Scientist: How does a helical minibinder grip a site where charged side chains and exposed loop backbone lie beside aromatic rings? It has to cover the rings while giving polar groups partners to replace the water they lose.

The target is a UBP-type domain-containing protein: MRSRAGRATRRAQDTGAPPTCEHLATLNADPSPNTPSSCEGCAELGEVTWAHLRMCMTCGHVGCCDSSPHQHATEHFRRSGHPVMRSAEPGESWRWCYIDLRVG

The starting binder has 90 residues: LRRLIEIAEKALRALRNPEARNALRTLYDVISEARGNRSDPSVGRLHQLAMALARVAQEEGRRSPAYRRLVRQFEAVLREIRRAYRRAHQ

Co-folded model of the target and the binder:
Amino acid sequence: MRSRAGRATRRAQDTGAPPTCEHLATLNADPSPNTPSSCEGCAELGEVTWAHLRMCMTCGHVGCCDSSPHQHATEHFRRSGHPVMRSAEPGESWRWCYIDLRVG
Amino acid sequence: LRRLIEIAEKALRALRNPEARNALRTLYDVISEARGNRSDPSVGRLHQLAMALARVAQEEGRRSPAYRRLVRQFEAVLREIRRAYRRAHQ
Repeated sequence: MRSRAGRATRRAQDTGAPPTCEHLATLNADPSPNTPSSCEGCAELGEVTWAHLRMCMTCGHVGCCDSSPHQHATEHFRRSGHPVMRSAEPGESWRWCYIDLRVG
Repeated sequence: LRRLIEIAEKALRALRNPEARNALRTLYDVISEARGNRSDPSVGRLHQLAMALARVAQEEGRRSPAYRRLVRQFEAVLREIRRAYRRAHQ
């Protein structure tokens, strides 16, 4: 029997099997949200409308989702390189890795 | 319901494009939006399809027959929701 331990692959497009994501697997931070129920970027623009909120798991930045006009959560990833965000919506626990394009 | 339709239409465009890197992210926006209205049977079906799409995309890939079949089902349910919305708000 061959061991499969510890190998991350980027072969999902080639084989249909999803690779493991080290960013999700090794993340053990649980920062407090910088804002409890608002998008930081929208607040800087004086705007209060977004669809849903996401939180950066590295620093606690709270930004609006991709279906919002300004997409501040993805903008934060582009600026910071912080790989993992989670839903900041009540009753949701999923996380997203922007680098590996995986949910966990 | 109008916001759900807008979010789901955006998600559908990304789901149809195998090069779209945002497809799963936008699909989870549908999941977030539909969550509060799952008692509506068509919204509940859309929610279930979105969850199945997210799973299949990660396990089998976005070019798999199962993924493509689920995208067609998602589109069909979204059309049903859109028609019902238009009838109610004409």

Colleague: Every structure and binding effect discussed here is computed, with none measured in a laboratory. Helix 2 of the binder makes most of the contacts. Its L24 and Y28 rest on target W96 and W94, respectively, while R25, D29, S32, E33 and R35 supply polar interactions. Helices 1 and 3 add hydrogen bonds to the target's backbone. Each trial modifies the incumbent, the best design so far, and is compared with it.

Scientist: What does R3Y do in helix 1?

Colleague: Predicted binding is far weaker. Binder R3 lies against target A51, and with tyrosine there is no reliable placement of the binder. A rigid ring may be a poor replacement for the flexible, charged chain, but that is an inference.

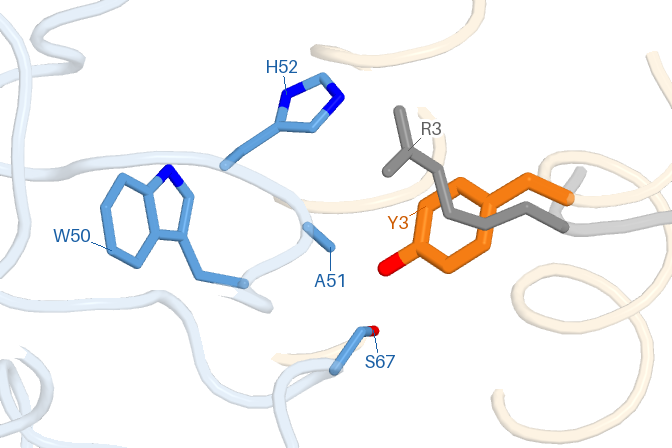
R3Y is shown with the old side chain in gray, the new one in orange, and target W50, A51, H52 and S67 in blue. Only one of the repeated predictions is pictured each time, with dashes for its possible hydrogen bonds; the discussion ignores those that don't recur across predictions.

Scientist: And R35Y in helix 2, with G61Y in a loop?

Colleague: The pair is predicted to destabilize the complex greatly. Binder R35 touches target G91 and E92 and hydrogen-bonds to the G91 backbone, whereas G61 has no lasting contact. The variant's pose is uncertain, and neither tyrosine can be blamed alone.

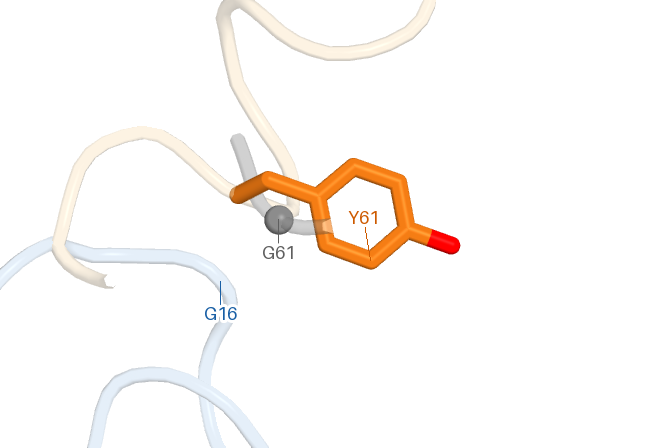
G61Y is shown near target G16, with the variant overlaid on the earlier pose.

Scientist: What about R25N in helix 2?

Colleague: Computed binding is essentially unchanged, so the incumbent stays. Binder R25 forms a salt bridge with target D66 and lies against M85, W96 and Y98, while the shorter asparagine reaches only W96. Elsewhere, binder N22 gains a hydrogen bond to target D66, R35 trades its target G91 contacts for a salt bridge with E92, and E33 loses its backbone hydrogen bond to target H52. The gains may offset the losses.

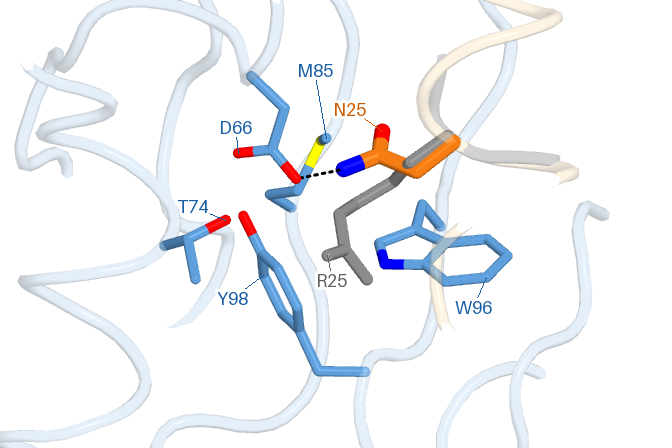
R25N is shown with target D66, T74, M85, W96 and Y98.

Scientist: How does I7T fare together with E59W?

Colleague: That design is predicted to bind far worse. Binder I7, in helix 1, rests on target S67, while E59, in helix 3, has no regular partner. Threonine offers less nonpolar surface, but without a dependable pose its effect and the tryptophan's remain unresolved.

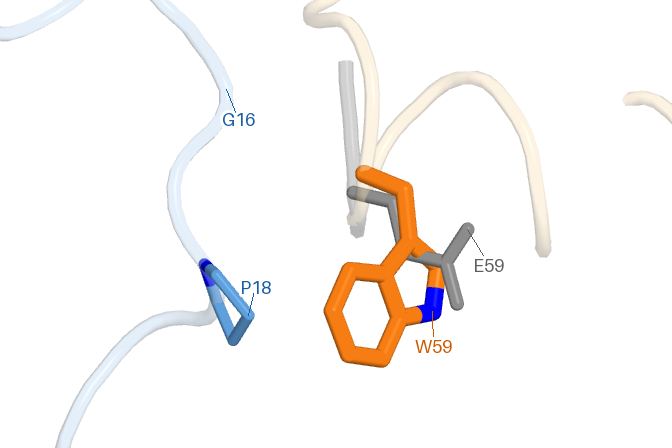
E59W is shown near target G16 and P18.

Scientist: What happens with R21M and I31P?

Colleague: Computed binding goes down. Binder R21, in the loop before helix 2, contacts target L101, and I31 only grazes target E92. The variant cannot be placed with confidence. Proline may disturb helix 2, since it lacks the amide hydrogen a helix uses, though this trial does not isolate it.

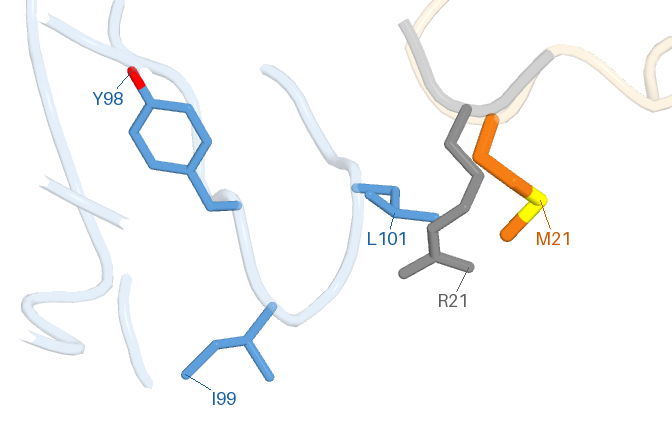
R21M is shown with target Y98, I99 and L101.

Scientist: And two alanines, R3A and S32A?

Colleague: Together they make predicted binding much weaker, leaving no trustworthy pose. In the incumbent, binder S32 sits against target H52 and hydrogen-bonds to R54 and E92. Alanine lacks the hydroxyl for such bonds, a plausible cost, although shortening binder R3 beside target A51 could also matter.

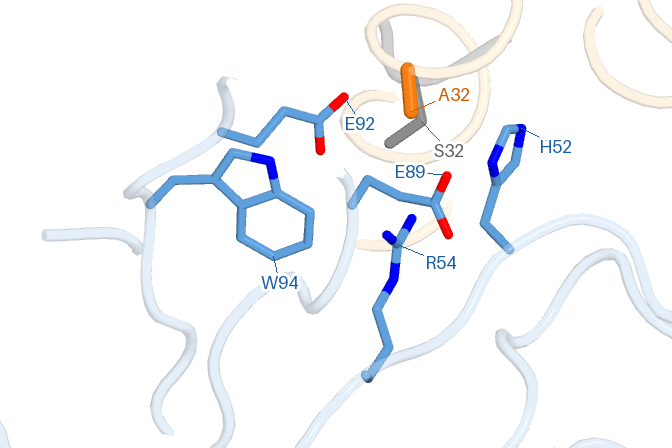
S32A is overlaid on the earlier pose among target H52, R54, E89, E92 and W94.

Scientist: What does G61A do on its own?

Colleague: It is predicted to destabilize the complex. Neither residue at this loop position keeps contact with the target, and binder R35 even gains a salt bridge to target E92 and a hydrogen bond to the P90 backbone. The contacts do not explain the decline. Perhaps the loop favors glycine's backbone freedom.

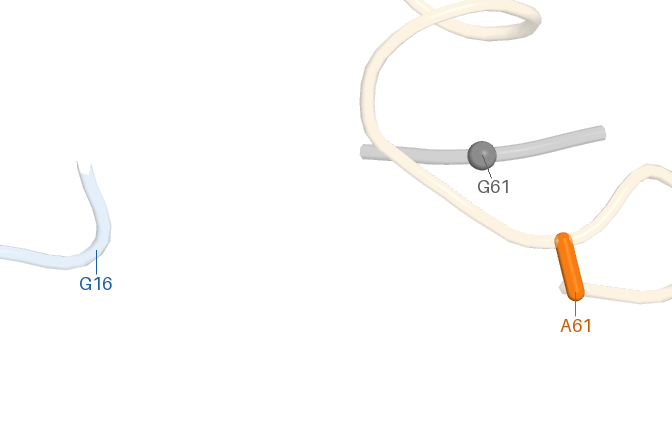
G61A is shown near target G16.

Scientist: How about I7R with E59D?

Colleague: Computed binding drops sharply, and the new contacts are uncertain. A long, charged chain replaces the isoleucine against target S67, while the acid in helix 3 gets shorter. Both trials at these positions change them together, so their effects cannot be separated.

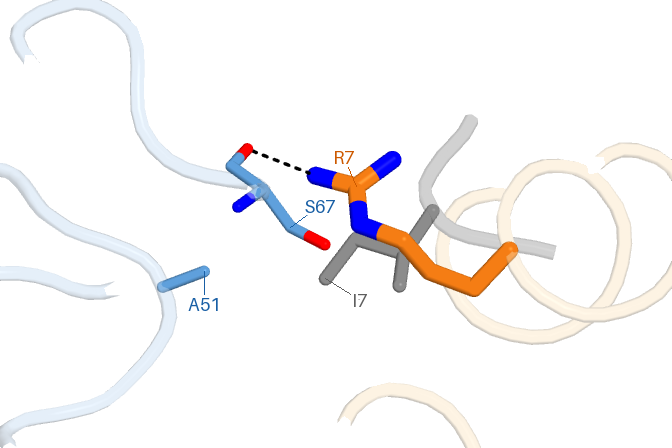
I7R is shown with target A51 and S67.

Scientist: What comes of R3W?

Colleague: The variant is predicted to bind worse. Tryptophan keeps the contact with target A51 and adds T49, while binder R35 loses its packing against target E92. As tyrosine also does poorly here, arginine's charge or flexibility may count for more than aromatic surface.

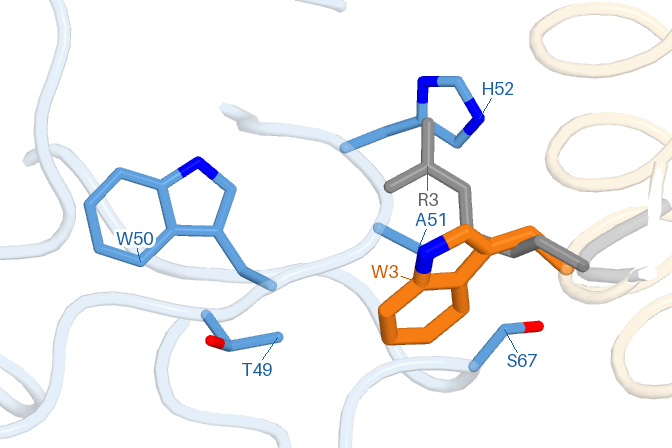
R3W is shown with target T49, W50, A51, H52 and S67.

Scientist: And A52E with E60R, both in helix 3?

Colleague: The pair is predicted to stabilize the complex, and both substitutions enter the incumbent. Neither position holds a contact with the target before or after, so the interface offers no direct explanation. Redistributed charge could affect the helix or longer-range attraction, but neither substitution earns the credit alone.

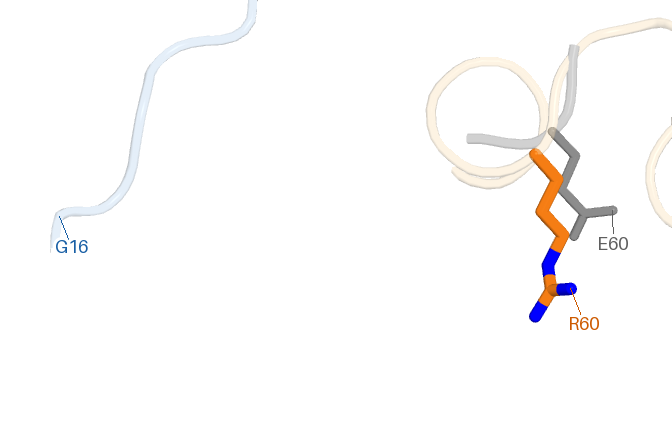
E60R is shown near target G16.

Scientist: On that background, what does N17D do?

Colleague: Predicted binding is weaker. This binder loop position has no persistent target partner as either amide or acid. Binder R3 gains a hydrogen bond to the backbone of target W50, which leaves the decline unexplained.

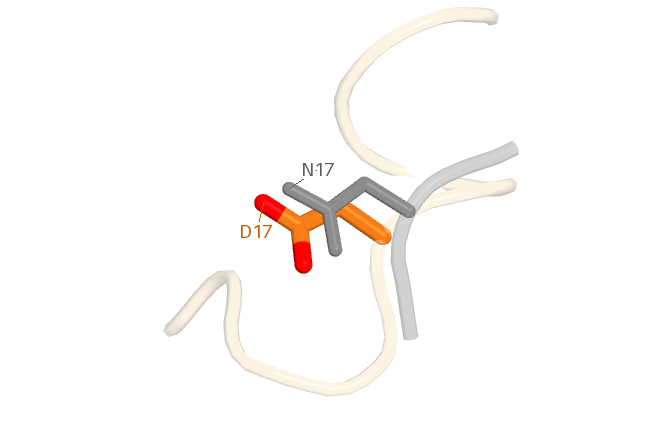
N17D is shown with no target residue close enough to draw.

Scientist: What about S32D and R35L in helix 2?

Colleague: They are predicted to destabilize the complex severely, and no reliable pose emerges. Aspartate puts a negative charge where serine hydrogen-bonds to target R54 and E92, and may repel the latter. Leucine cannot reproduce arginine's side-chain hydrogen bonding, used here at the target's G91 loop. Either could be responsible.

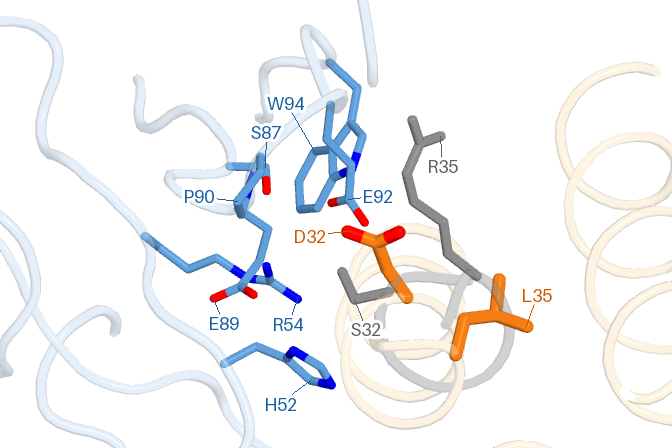
S32D and R35L are overlaid on the earlier pose near target H52, R54, S87, E89, P90, E92 and W94.

Scientist: How does D29P turn out?

Colleague: It is predicted to bind far worse, with its placement unresolved. Binder D29 forms a salt bridge with target R54, touches C65, and hydrogen-bonds to both the side chain and backbone of S67. Proline removes the carboxylate and may also bend helix 2.

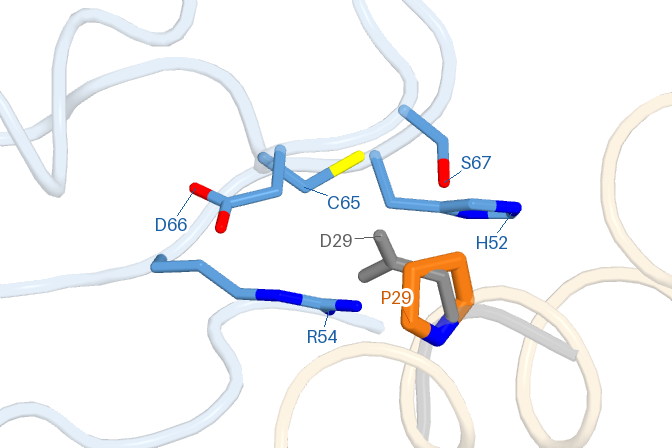
D29P is overlaid on the earlier pose with target H52, R54, C65, D66 and S67.

Scientist: And R25H?

Colleague: Computed binding goes down. Histidine still touches target D66, M85, W96 and Y98, but a hydrogen bond replaces the D66 salt bridge. That loss alone is an incomplete explanation, because asparagine also gives up the bridge without a net cost. The ring may accommodate compensating contacts less well.

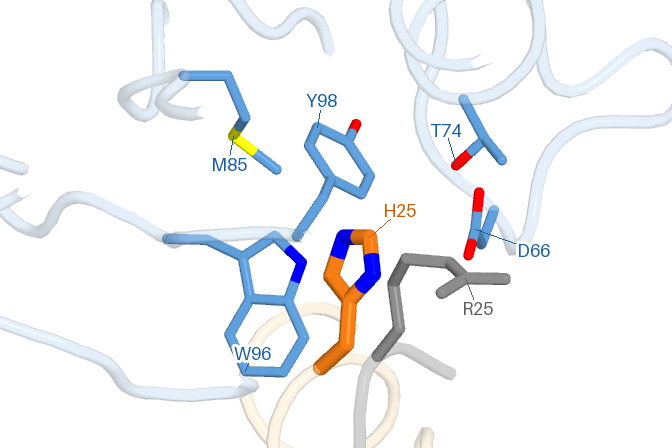
R25H is shown with target D66, T74, M85, W96 and Y98.

Scientist: What does the charge reversal R21E do?

Colleague: Predicted binding is stronger, and R21E joins the incumbent. Glutamate rests against target L101 as arginine does, while binder R25 loses contact with target M85. Target R11 is in the vicinity, so a negative charge may suit this loop better, though no new salt bridge is predicted.

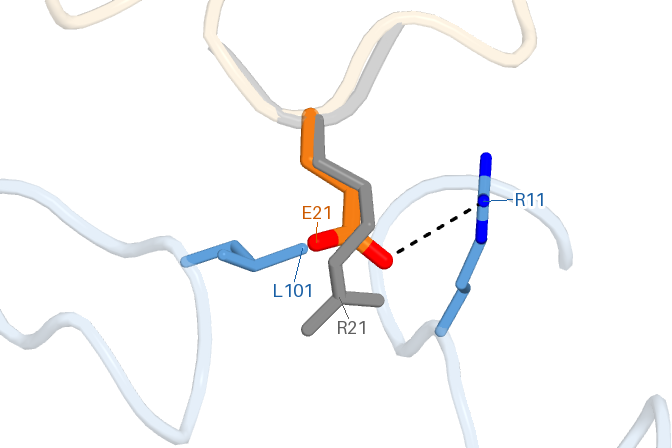
R21E is shown near target R11 and L101, with the old binder overlaid on the new pose.

Scientist: What happens when R25H is paired with I31R?

Colleague: That design is predicted to bind worse, and the binder shifts. H25 exchanges the salt bridge for a hydrogen bond to the target D66 backbone, keeps W96, gains C65 and M85, and leaves Y98. R31 finds no steady partner, whereas isoleucine brushes target E92. Binder K10 now touches target S67 and N22 hydrogen-bonds to target D66. However, binder S32 loses its bond to target R54, and E33 loses its packing and backbone bond with target H52. Those losses may outweigh the gains.

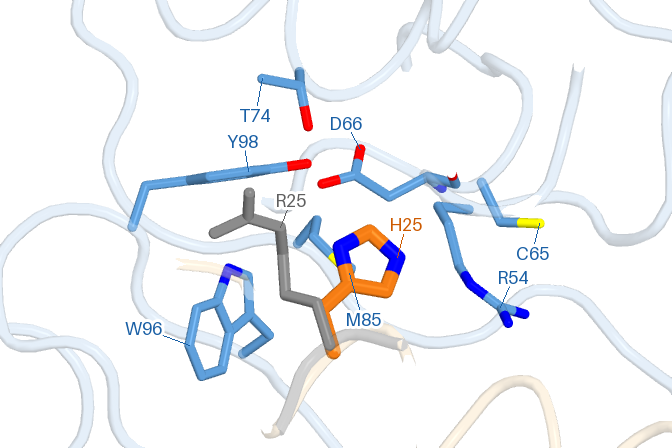
R25H is shown with target R54, C65, D66, T74, M85, W96 and Y98.

Scientist: And E19G with R25H?

Colleague: Predicted binding weakens. Binder loop position 19 makes no sustained contact with either residue. H25 keeps target W96 and Y98 and adds M85, but again has a hydrogen bond to D66 in place of the salt bridge. This resembles R25H alone, although glycine's share is unknown.

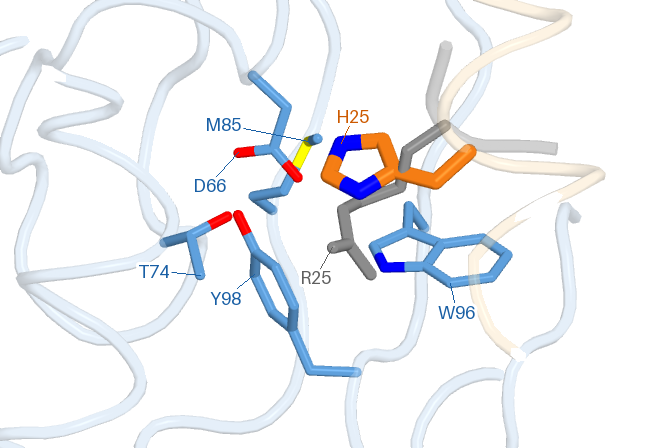
R25H is shown beside target D66, T74, M85, W96 and Y98.

Scientist: Which design is best overall?

Colleague: The one carrying R21E, A52E and E60R, which is predicted to bind far better than the start and has a confidently modelled interface: LRRLIEIAEKALRALRNPEAENALRTLYDVISEARGNRSDPSVGRLHQLAMELARVAQERGRRSPAYRRLVRQFEAVLREIRRAYRRAHQ

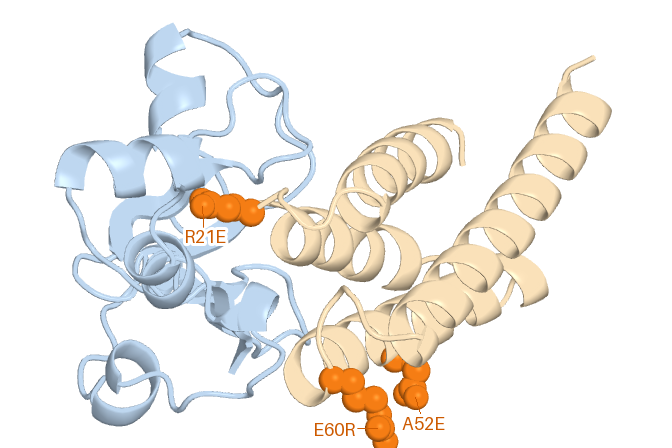
The final complex is shown with the target in pale blue, the binder in pale orange, and the R21E, A52E and E60R side chains as orange spheres.

Scientist: So what does this target want from a binder?

Colleague: The predictions favor an intact helix 2 with matched polar groups: a carboxylate at 29 for target R54 and S67, a small hydroxyl at 32 for target R54 and E92, and arginine at 35 for the loop around target P90. At binder 25, arginine pairs with target D66, though asparagine does about as well. Binder L24 and Y28 cover the target's tryptophans, while K10, E33 and Q58 hydrogen-bond to target D66, H52 and V103, respectively, all untested by substitution.

Around that core, the predictions favor arginine at binder 3, glutamate at 21, glycine at 61, and E52 together with R60. They argue against tyrosine or tryptophan at 3, histidine at 25 and proline in helix 2. Replacing I7, S32 or R35 also looks risky, though that evidence comes only from paired substitutions. Extra contacts alone do not ensure stronger predicted binding, and the gains here come from changing charges at or beyond the edge of the interface.